# Editing a nanobody against a Weissella minor DUF4176 protein

A methionine offers a small greasy foothold on one face of the DUF4176 domain-containing protein from Weissella minor, in a site otherwise crowded with glutamates. That face was the target for a 123-residue nanobody. All structures and binding outcomes here are computational predictions, and none comes from an assay.

Target sequence: MELASFNEMKGTIMELEYLPLGSVVKLKGGDAELMIIGRLPIMSNEEQSEALVYDYMACLDPVGVNVEEAYYFNQDDINEVVFEGYASKQEVEFQNKLAQWLVENDGKFQKGRVD

Starting nanobody: QVQLVETGGGLVQAGGSLRLSCVASGGTFRLIAMGWFRQAPGKERDFVAGINWDDGSTYYQDSVKGRFTISRDNAKNTVYLQMNSLKPEDTAVYYCKAVIQDLDRPGRVLIVWGRGTLVTVSS

In silico complex, binder last:
Amino acid sequence: MELASFNEMKGTIMELEYLPLGSVVKLKGGDAELMIIGRLPIMSNEEQSEALVYDYMACLDPVGVNVEEAYYFNQDDINEVVFEGYASKQEVEFQNKLAQWLVENDGKFQKGRVD
Amino acid sequence: QVQLVETGGGLVQAGGSLRLSCVASGGTFRLIAMGWFRQAPGKERDFVAGINWDDGSTYYQDSVKGRFTISRDNAKNTVYLQMNSLKPEDTAVYYCKAVIQDLDRPGRVLIVWGRGTLVTVSS
């Protein structure tokens, strides 16, 4: 039965590079539950003079978006995936665009870090 | 809690100069950037000047280029705005803004505002 399930997956669903929007995670070194609201966010000053890219932008669950507070982090900063969000057919197509964006913008942004 | 405190506002004649200061203090944080915004009566808050904390690069609204200079003192977590050749249209409350990383909560980035300091430029 495992081989049958594996074969069925070959024809229908590709593995996603990024967690879907609405996923809830905890980071290494913290207890906060963070809801992912963006992938490949760019954090910059008003004039975009020094732009950092992260894998994710999140808000505090269940508080939601706050214009003066956000969480930025990378795949390697994640300690636990508490909930994996909804992945529609459009999500698969969108993550292909994210992958393309990375190729087109290679070297244009410094990778941000969580320290 | 991180707080920003502006000083140096006041009344000055057109053509004169003022120097604003803003000190970031409180909590455990790393500065990413600091800057100045201003709000004239009945208008939106507008960007004036900014400085990146990492490399010290600076940015200015076009209307203040050549007249205003932003600078910093890394050791004091202080940003300055030297305002020269002041005009009546520079009259506004000047606000300090900082973008910080909160070192007590992984990943957390905050925007912090000061209370503002009034600059009045008379004819």

Numbering runs sequentially along each chain, without any antibody scheme. In the starting model, the binder's CDR3 loop made backbone hydrogen bonds with target E68, A70 and Y72, while binder I32 and V109 rested on the methionine, M43. Each trial edited the parent sequence, meaning the best binder so far, and was compared with it.

## Trial 1: Q101R

Q101R likely disfavored complex formation, and strongly. In CDR3, the glutamine had hydrogen-bonded to the backbone of target R113. The variant had no reliable bound pose, leaving no new contacts to explain the drop, and the starting sequence remained the parent.

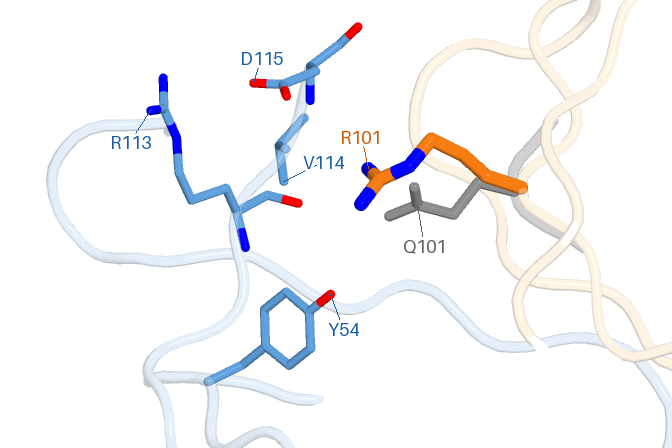
Q101R laid onto the parent's pose near target Y54, R113, V114 and D115, with the old side chain gray, the new one orange and the target blue. In every panel, a dashed line is a polar contact in that particular model; a bond that most other predictions lack is treated as absent in the text.

## Trial 2: A33S, V99T and I111F

As a result of A33S, V99T and I111F, predicted affinity was gained. Position 33 in CDR1 had no steady target contact before or after, and T99 in CDR3 newly grazed target M43. F111 kept the isoleucine's backbone bond and packing with target E68 and also reached E69, plausibly because a broad ring covers more of the glutamates' carbon stems.

Elsewhere, binder N52 gained a hydrogen bond to target E50, and binder R108 stopped packing against E69. No single edit could be credited, and all three entered the parent sequence.

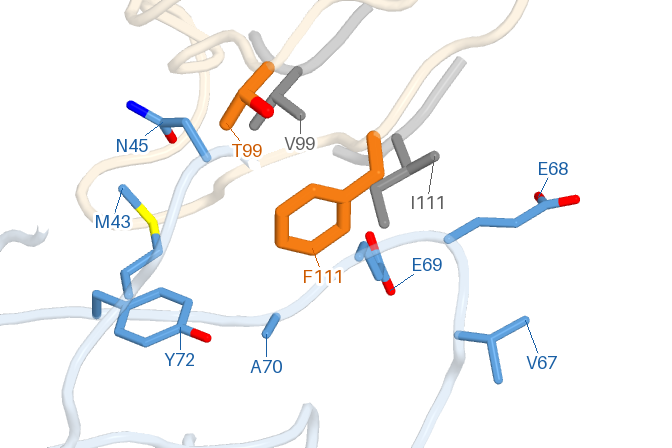
I111F and V99T with target M43, E68 and E69.

## Trial 3: P106Q

With P106Q on the binder, modelled affinity fell far below the parent's. The CDR3 proline had nestled against target L27, G29 and G30, and the variant could not be placed with confidence. A compact ring probably suited that glycine-rich turn and stiffened the binder's loop, so proline stayed.

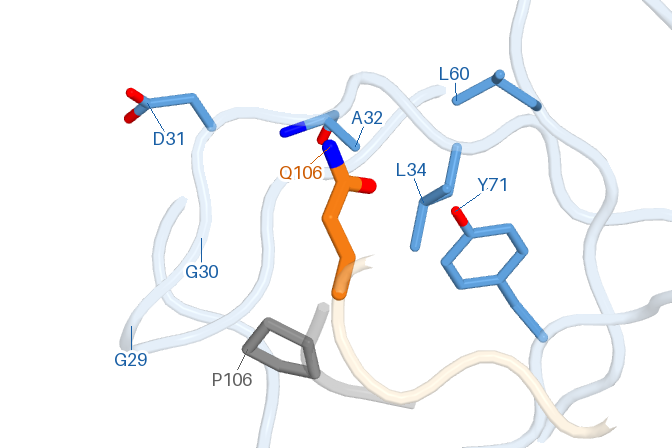
P106Q laid onto the parent's pose near target G29, G30 and Y71.

## Trial 4: N52F

For this binder, N52F was predicted to hinder binding badly. The CDR2 asparagine had packed against target E50 and hydrogen-bonded to it. Phenylalanine packed against target E50 and L52 but could not make that bond. A bulky ring may have fitted poorly beside the carboxylate, and the edit was dropped.

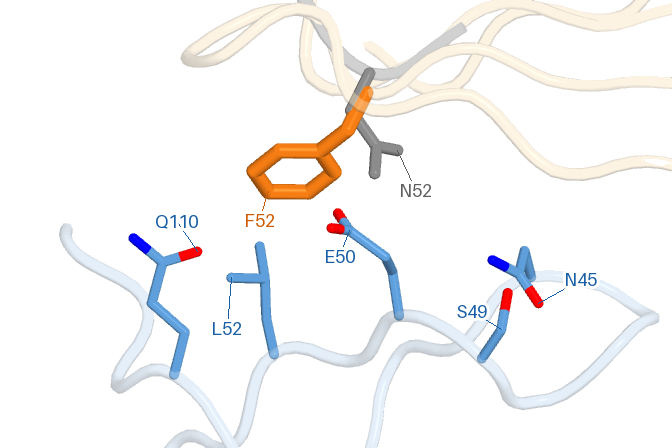
N52F with target S49, E50 and L52.

## Trial 5: P106Y, L110K and F111Y

Honestly, the P106Y, L110K and F111Y mutant looked like a big step backward in the model. The original CDR3 residues had covered the target's L27, G29 and G30 patch along with E68 and E69. Lysine might seem a natural neighbor for glutamate, but no dependable pose emerged. Losing the proline could have been enough, so the other two edits could not be judged. None was kept.

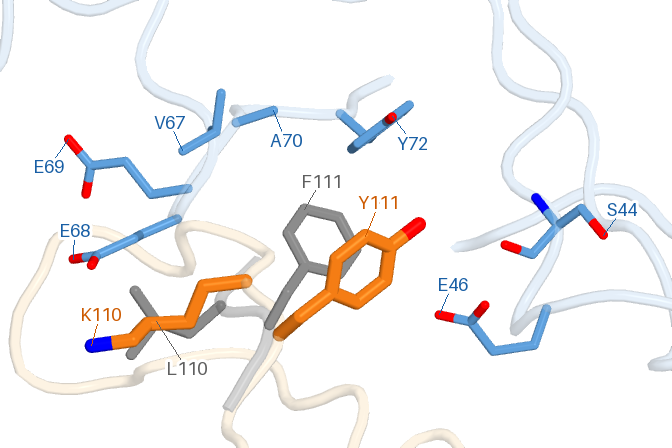
F111Y and L110K laid onto the parent's pose near target E68 and E69.

## Trial 6: D54N, Y59S and V109G

With D54N, Y59S and V109G, predicted binding went down sharply. In CDR2, position 54 had no steady contact either way, and position 59 touched the target only lightly. In CDR3, glycine preserved the backbone bond to target A70 but gave up the valine's packing on M43 and Y72. Binder F111 also lost its packing on target E69. The missing hydrophobic side chain was the likeliest cause, though it was not isolated, and the parent stood.

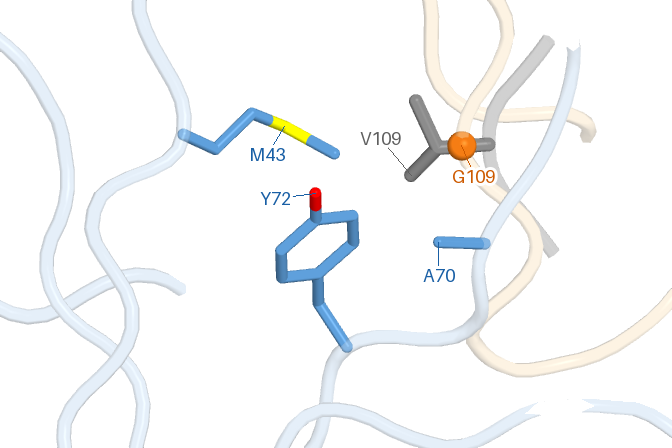
V109G with target M43, A70 and Y72.

## Trial 7: R30K, S33W and P106A

Together, R30K, S33W and P106A likely disfavored complex formation by a wide margin. In CDR1, R30 had formed a salt bridge with target D115, while S33 had no steady partner. The variant's pose was too uncertain to read. Even small, nonpolar alanine may have been a poor stand-in for proline, although the CDR1 edits could have contributed. All were discarded.

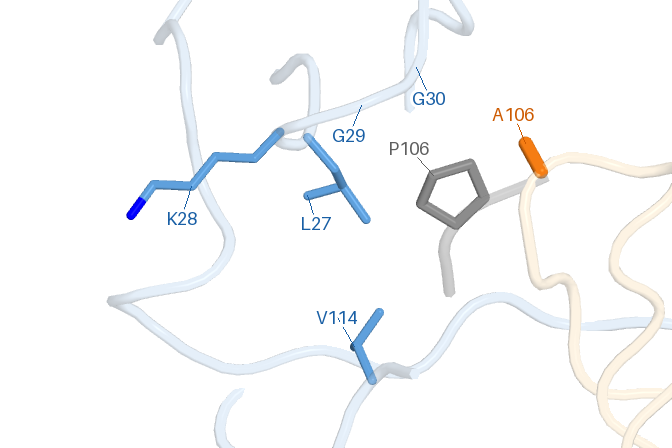
P106A laid onto the parent's pose near target L27, G29 and G30.

## Trial 8: D55N, Q101M and P106E

Much of the computed affinity was lost with D55N, Q101M and P106E. Binder D55 had sat near the like-charged target E50, and Q101 had only brushed target R113, V114 and D115. No trustworthy pose remained. A charge in place of the proline's nonpolar ring was the obvious suspect, and the parent was retained.

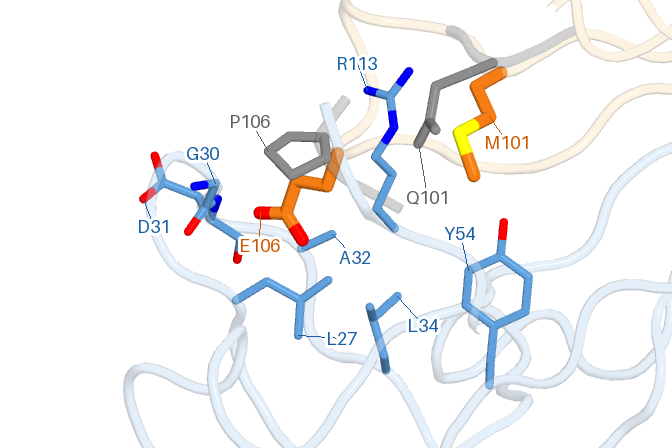
P106E and Q101M laid onto the parent's pose near target L27, G30, Y54 and R113.

## Trial 9: D55N

With D55N alone, predicted affinity roughly matched the parent's. The amide removed the like-charge pairing with target E50 and made only faint contact there, while binder N52 lost its hydrogen bond and packing with E50. These effects may have cancelled, or both may have been minor. The result also suggested that N52F had cost more than a hydrogen bond. D55 stayed.

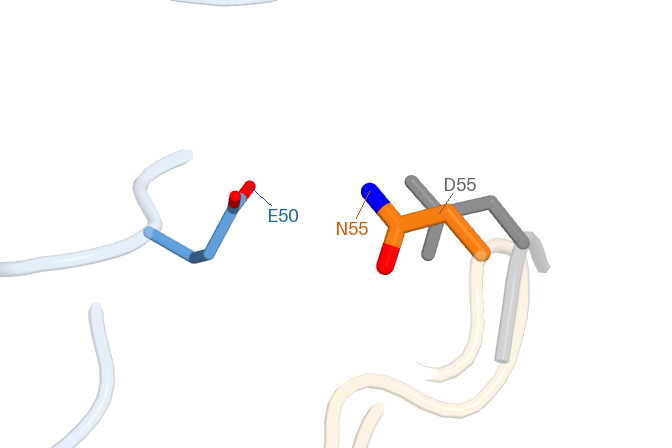
D55N beside target E50.

## Trial 10: S33T, N52K and F111S

The combination of S33T, N52K and F111S was predicted to hinder binding severely. Position 33 still had no steady contact. K52 looked attractive, forming a salt bridge with target E50 and a hydrogen bond to Q110. However, S111 merely skimmed target E68, losing the phenylalanine's backbone bond and packing. That loss may have outweighed the new charge pair, or position 52 may dislike larger residues. The set was dropped.

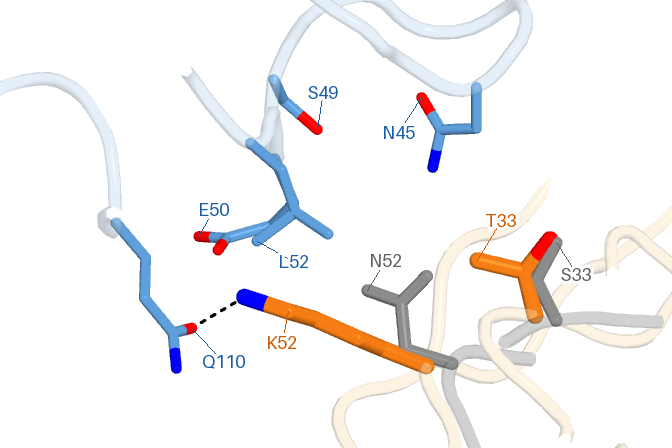
N52K and S33T with target E50, L52 and Q110.

## Trial 11: T99D, R108Y and F111I

The T99D, R108Y and F111I mutant looked like a major setback in the prediction, and gave no convincing pose. These CDR3 edits put a charge at a position near target M43, removed the arginine that paired with E69 and lay against Y71, and reversed I111F. Isoleucine had been tolerated at the start, so suspicion fell mainly on the first two. The parent was unchanged.

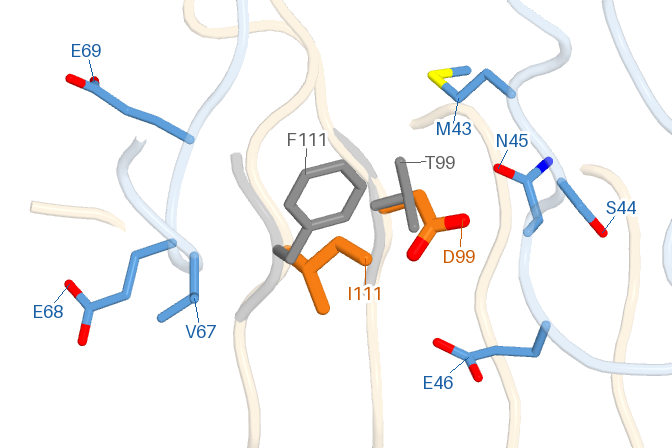
F111I and T99D laid onto the parent's pose near target M43, E68 and E69.

## Trial 12: R30W

On R30W, modelled binding went down. The arginine had packed against target D115 and formed a salt bridge with it, despite lying near the positive R113. Tryptophan found no steady contact. A long, charged hydrogen-bond donor apparently suited the target's C-terminal end better, and R30 was kept.

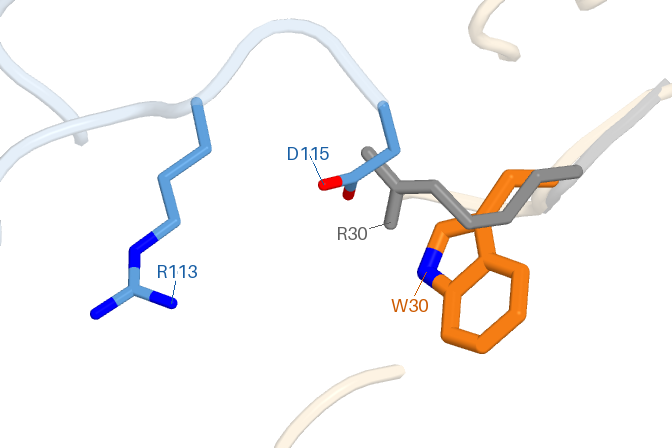
R30W with target R113 and D115.

## Trial 13: P106N

P106N likely disfavored complex formation heavily. The proline's contacts with target L27, G29 and G30 gave way to an unresolved pose. Asparagine is shorter than glutamine and often comfortable in turns, so the problem seemed to be the missing ring more than the replacement's length. Proline remained.

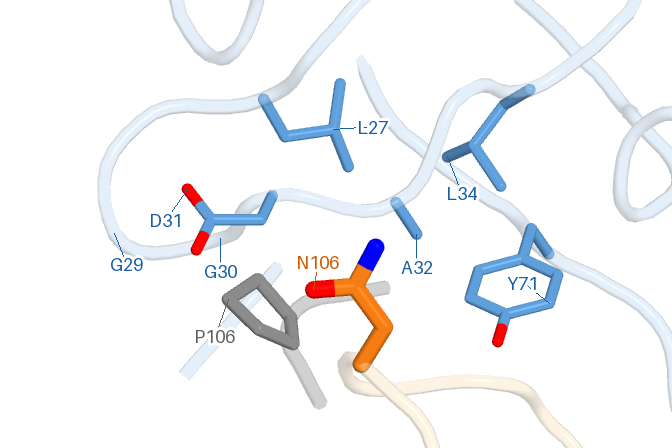
P106N laid onto the parent's pose near target L27, G29 and G30.

## Trial 14: V109E

As a result of V109E, a great deal of predicted affinity was lost. The valine had packed against target M43 and Y72, and the variant had no credible pose. A carboxylate there would probably shed water without finding a positive partner, on an already acidic face. Valine stayed.

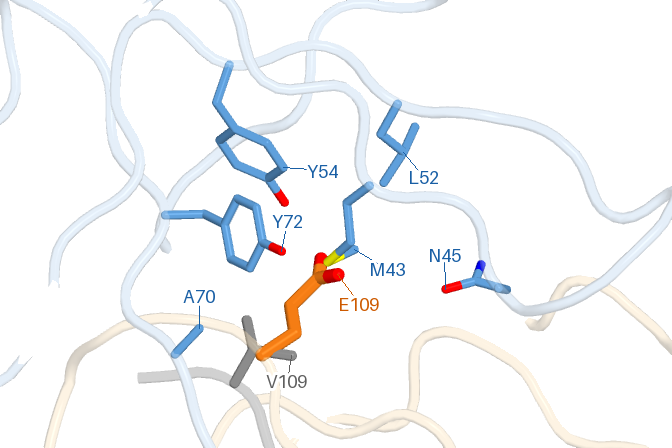
V109E laid onto the parent's pose near target M43, A70 and Y72.

## Trial 15: R108F

R108F left computed affinity far below the parent's, with no well-defined pose. Arginine had done two jobs, pairing with target E69 and packing against Y71. An aromatic ring could in principle supply the packing but not the charge, which may also explain the earlier result with tyrosine. The edit was dropped.

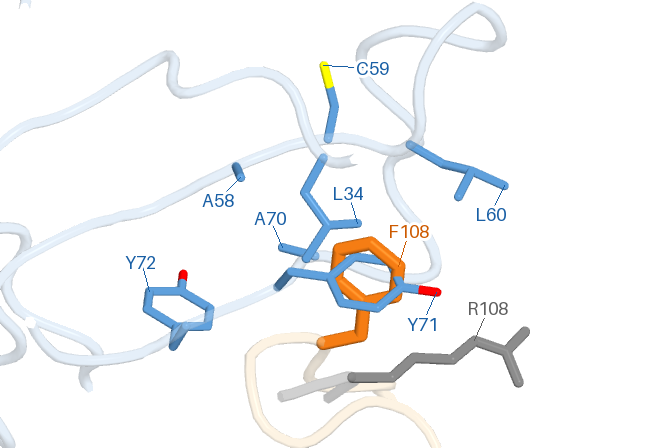
R108F laid onto the parent's pose near target A70, Y71 and Y72.

## Trial 16: Q101R

For this parent, Q101R was predicted to help binding. Where glutamine had only brushed the target's tail, arginine packed against target Y54, R113 and V114. It also hydrogen-bonded to Y54 and to the backbones of Y72, R113 and V114, as its long reach and many donors allow. Binder R30 traded its salt bridge for bonds to the backbones of target R113 and D115, and binder L110 stopped packing on target E69.

The same edit had fared far worse in trial 1, before A33S, V99T and I111F. Those edits may have steadied the pose enough to seat the arginine, though the contacts did not show how. Q101R joined the parent sequence.

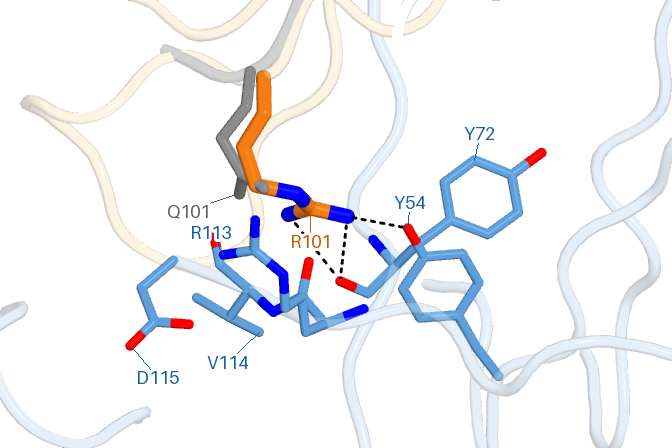
Q101R with target Y54, Y72, R113, V114 and D115.

## Trial 17: D55Q, Y59A and F111E

The D55Q, Y59A and F111E mutant looked like a large step backward in the model. Q55 gained a hydrogen bond to target Q110. In this parent, though, Y59 had lain across target N45, E46 and E47 and hydrogen-bonded to E46, whereas alanine just grazed S49. E111 lost steady contact altogether, plausibly repelled by target E68 and E69. Binder N52 and S57 also lost their bonds to target E50. Losing both aromatic rings probably mattered, and nothing was carried forward.

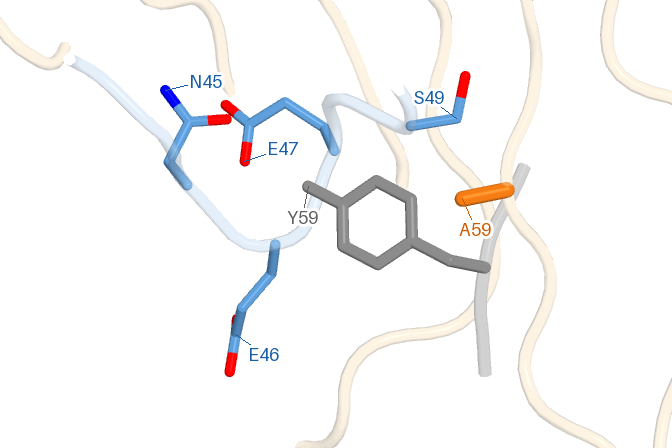
Y59A with target N45, E46, E47 and S49.

## Trial 18: D55Y, Y59E and V109N

With D55Y, Y59E and V109N, predicted binding dropped steeply and no reliable pose was found. The edits placed a bulky ring near target E50, an acid near E46 and E47, and a polar amide where valine had met M43 and Y72. The last two looked chemically mismatched, but their effects could not be separated. The parent stood.

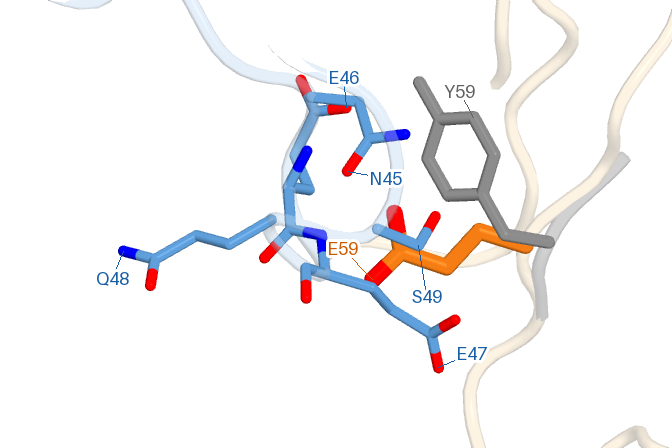
Y59E laid onto the parent's pose near target N45, E46 and E47.

## Trial 19: G107D

G107D likely disfavored complex formation greatly. The CDR3 glycine had made a backbone hydrogen bond with target Y72, and the variant could not be confidently positioned. So close an approach may leave no room for a side chain, or may need backbone angles that glycine adopts most easily. Glycine was kept.

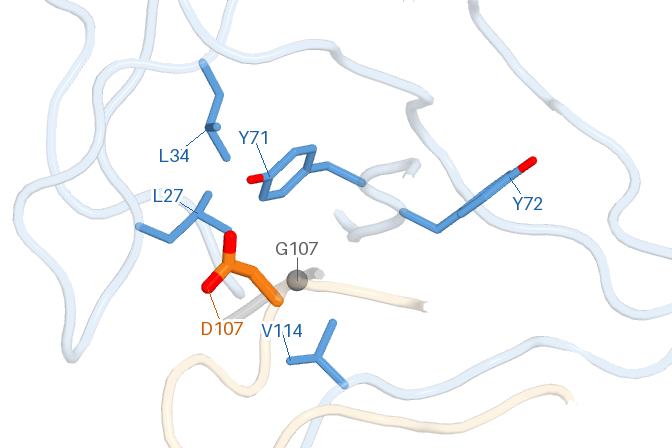
G107D laid onto the parent's pose near target L27, Y71 and Y72.

## What this target wants from a binder

The best design came from trial 16 and carried A33S, V99T, I111F and Q101R. Its predicted binding was far better than the starting nanobody's, and its modelled interface was confident.

Final sequence: QVQLVETGGGLVQAGGSLRLSCVASGGTFRLISMGWFRQAPGKERDFVAGINWDDGSTYYQDSVKGRFTISRDNAKNTVYLQMNSLKPEDTAVYYCKATIRDLDRPGRVLFVWGRGTLVTVSS

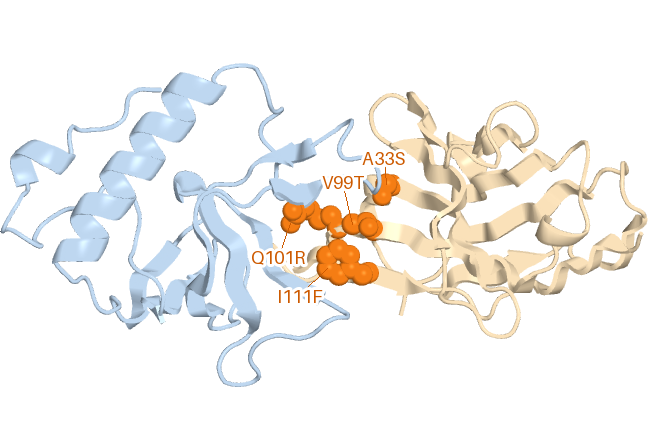
The final complex, with the target pale blue, the binder pale orange and side chains that differ from the start as orange spheres.

The predictions favored a CDR3 that ran backbone to backbone along target E68 to Y72. Binder positions 106 to 109 carried that interface: proline against the target's L27 and glycine turn, glycine beside Y72, arginine for E69 and Y71, and hydrophobic valine on M43 and Y72. Position 111 seemed to need a sizable nonpolar side chain over target E68 and E69, with phenylalanine in the best design.

At the target's tail, the predictions favored arginine at binder position 30, and at 101 once the trial 2 edits were present. Around the acidic loop, the best design kept a small, polar N52 beside target E50 and an aromatic Y59 across E46 and E47, although Y59 was never edited alone. Binder I32, F37, F47 and K97 also made contacts but went untested.

The predictions argued against replacing binder P106 or G107, putting aromatics at 30, 52 or 108, and shrinking 109 or making it polar. Acids at the binder's contact positions appeared only in much weaker predicted binders, yet removing the acid at 55 brought no gain, so charge matching alone was a poor guide.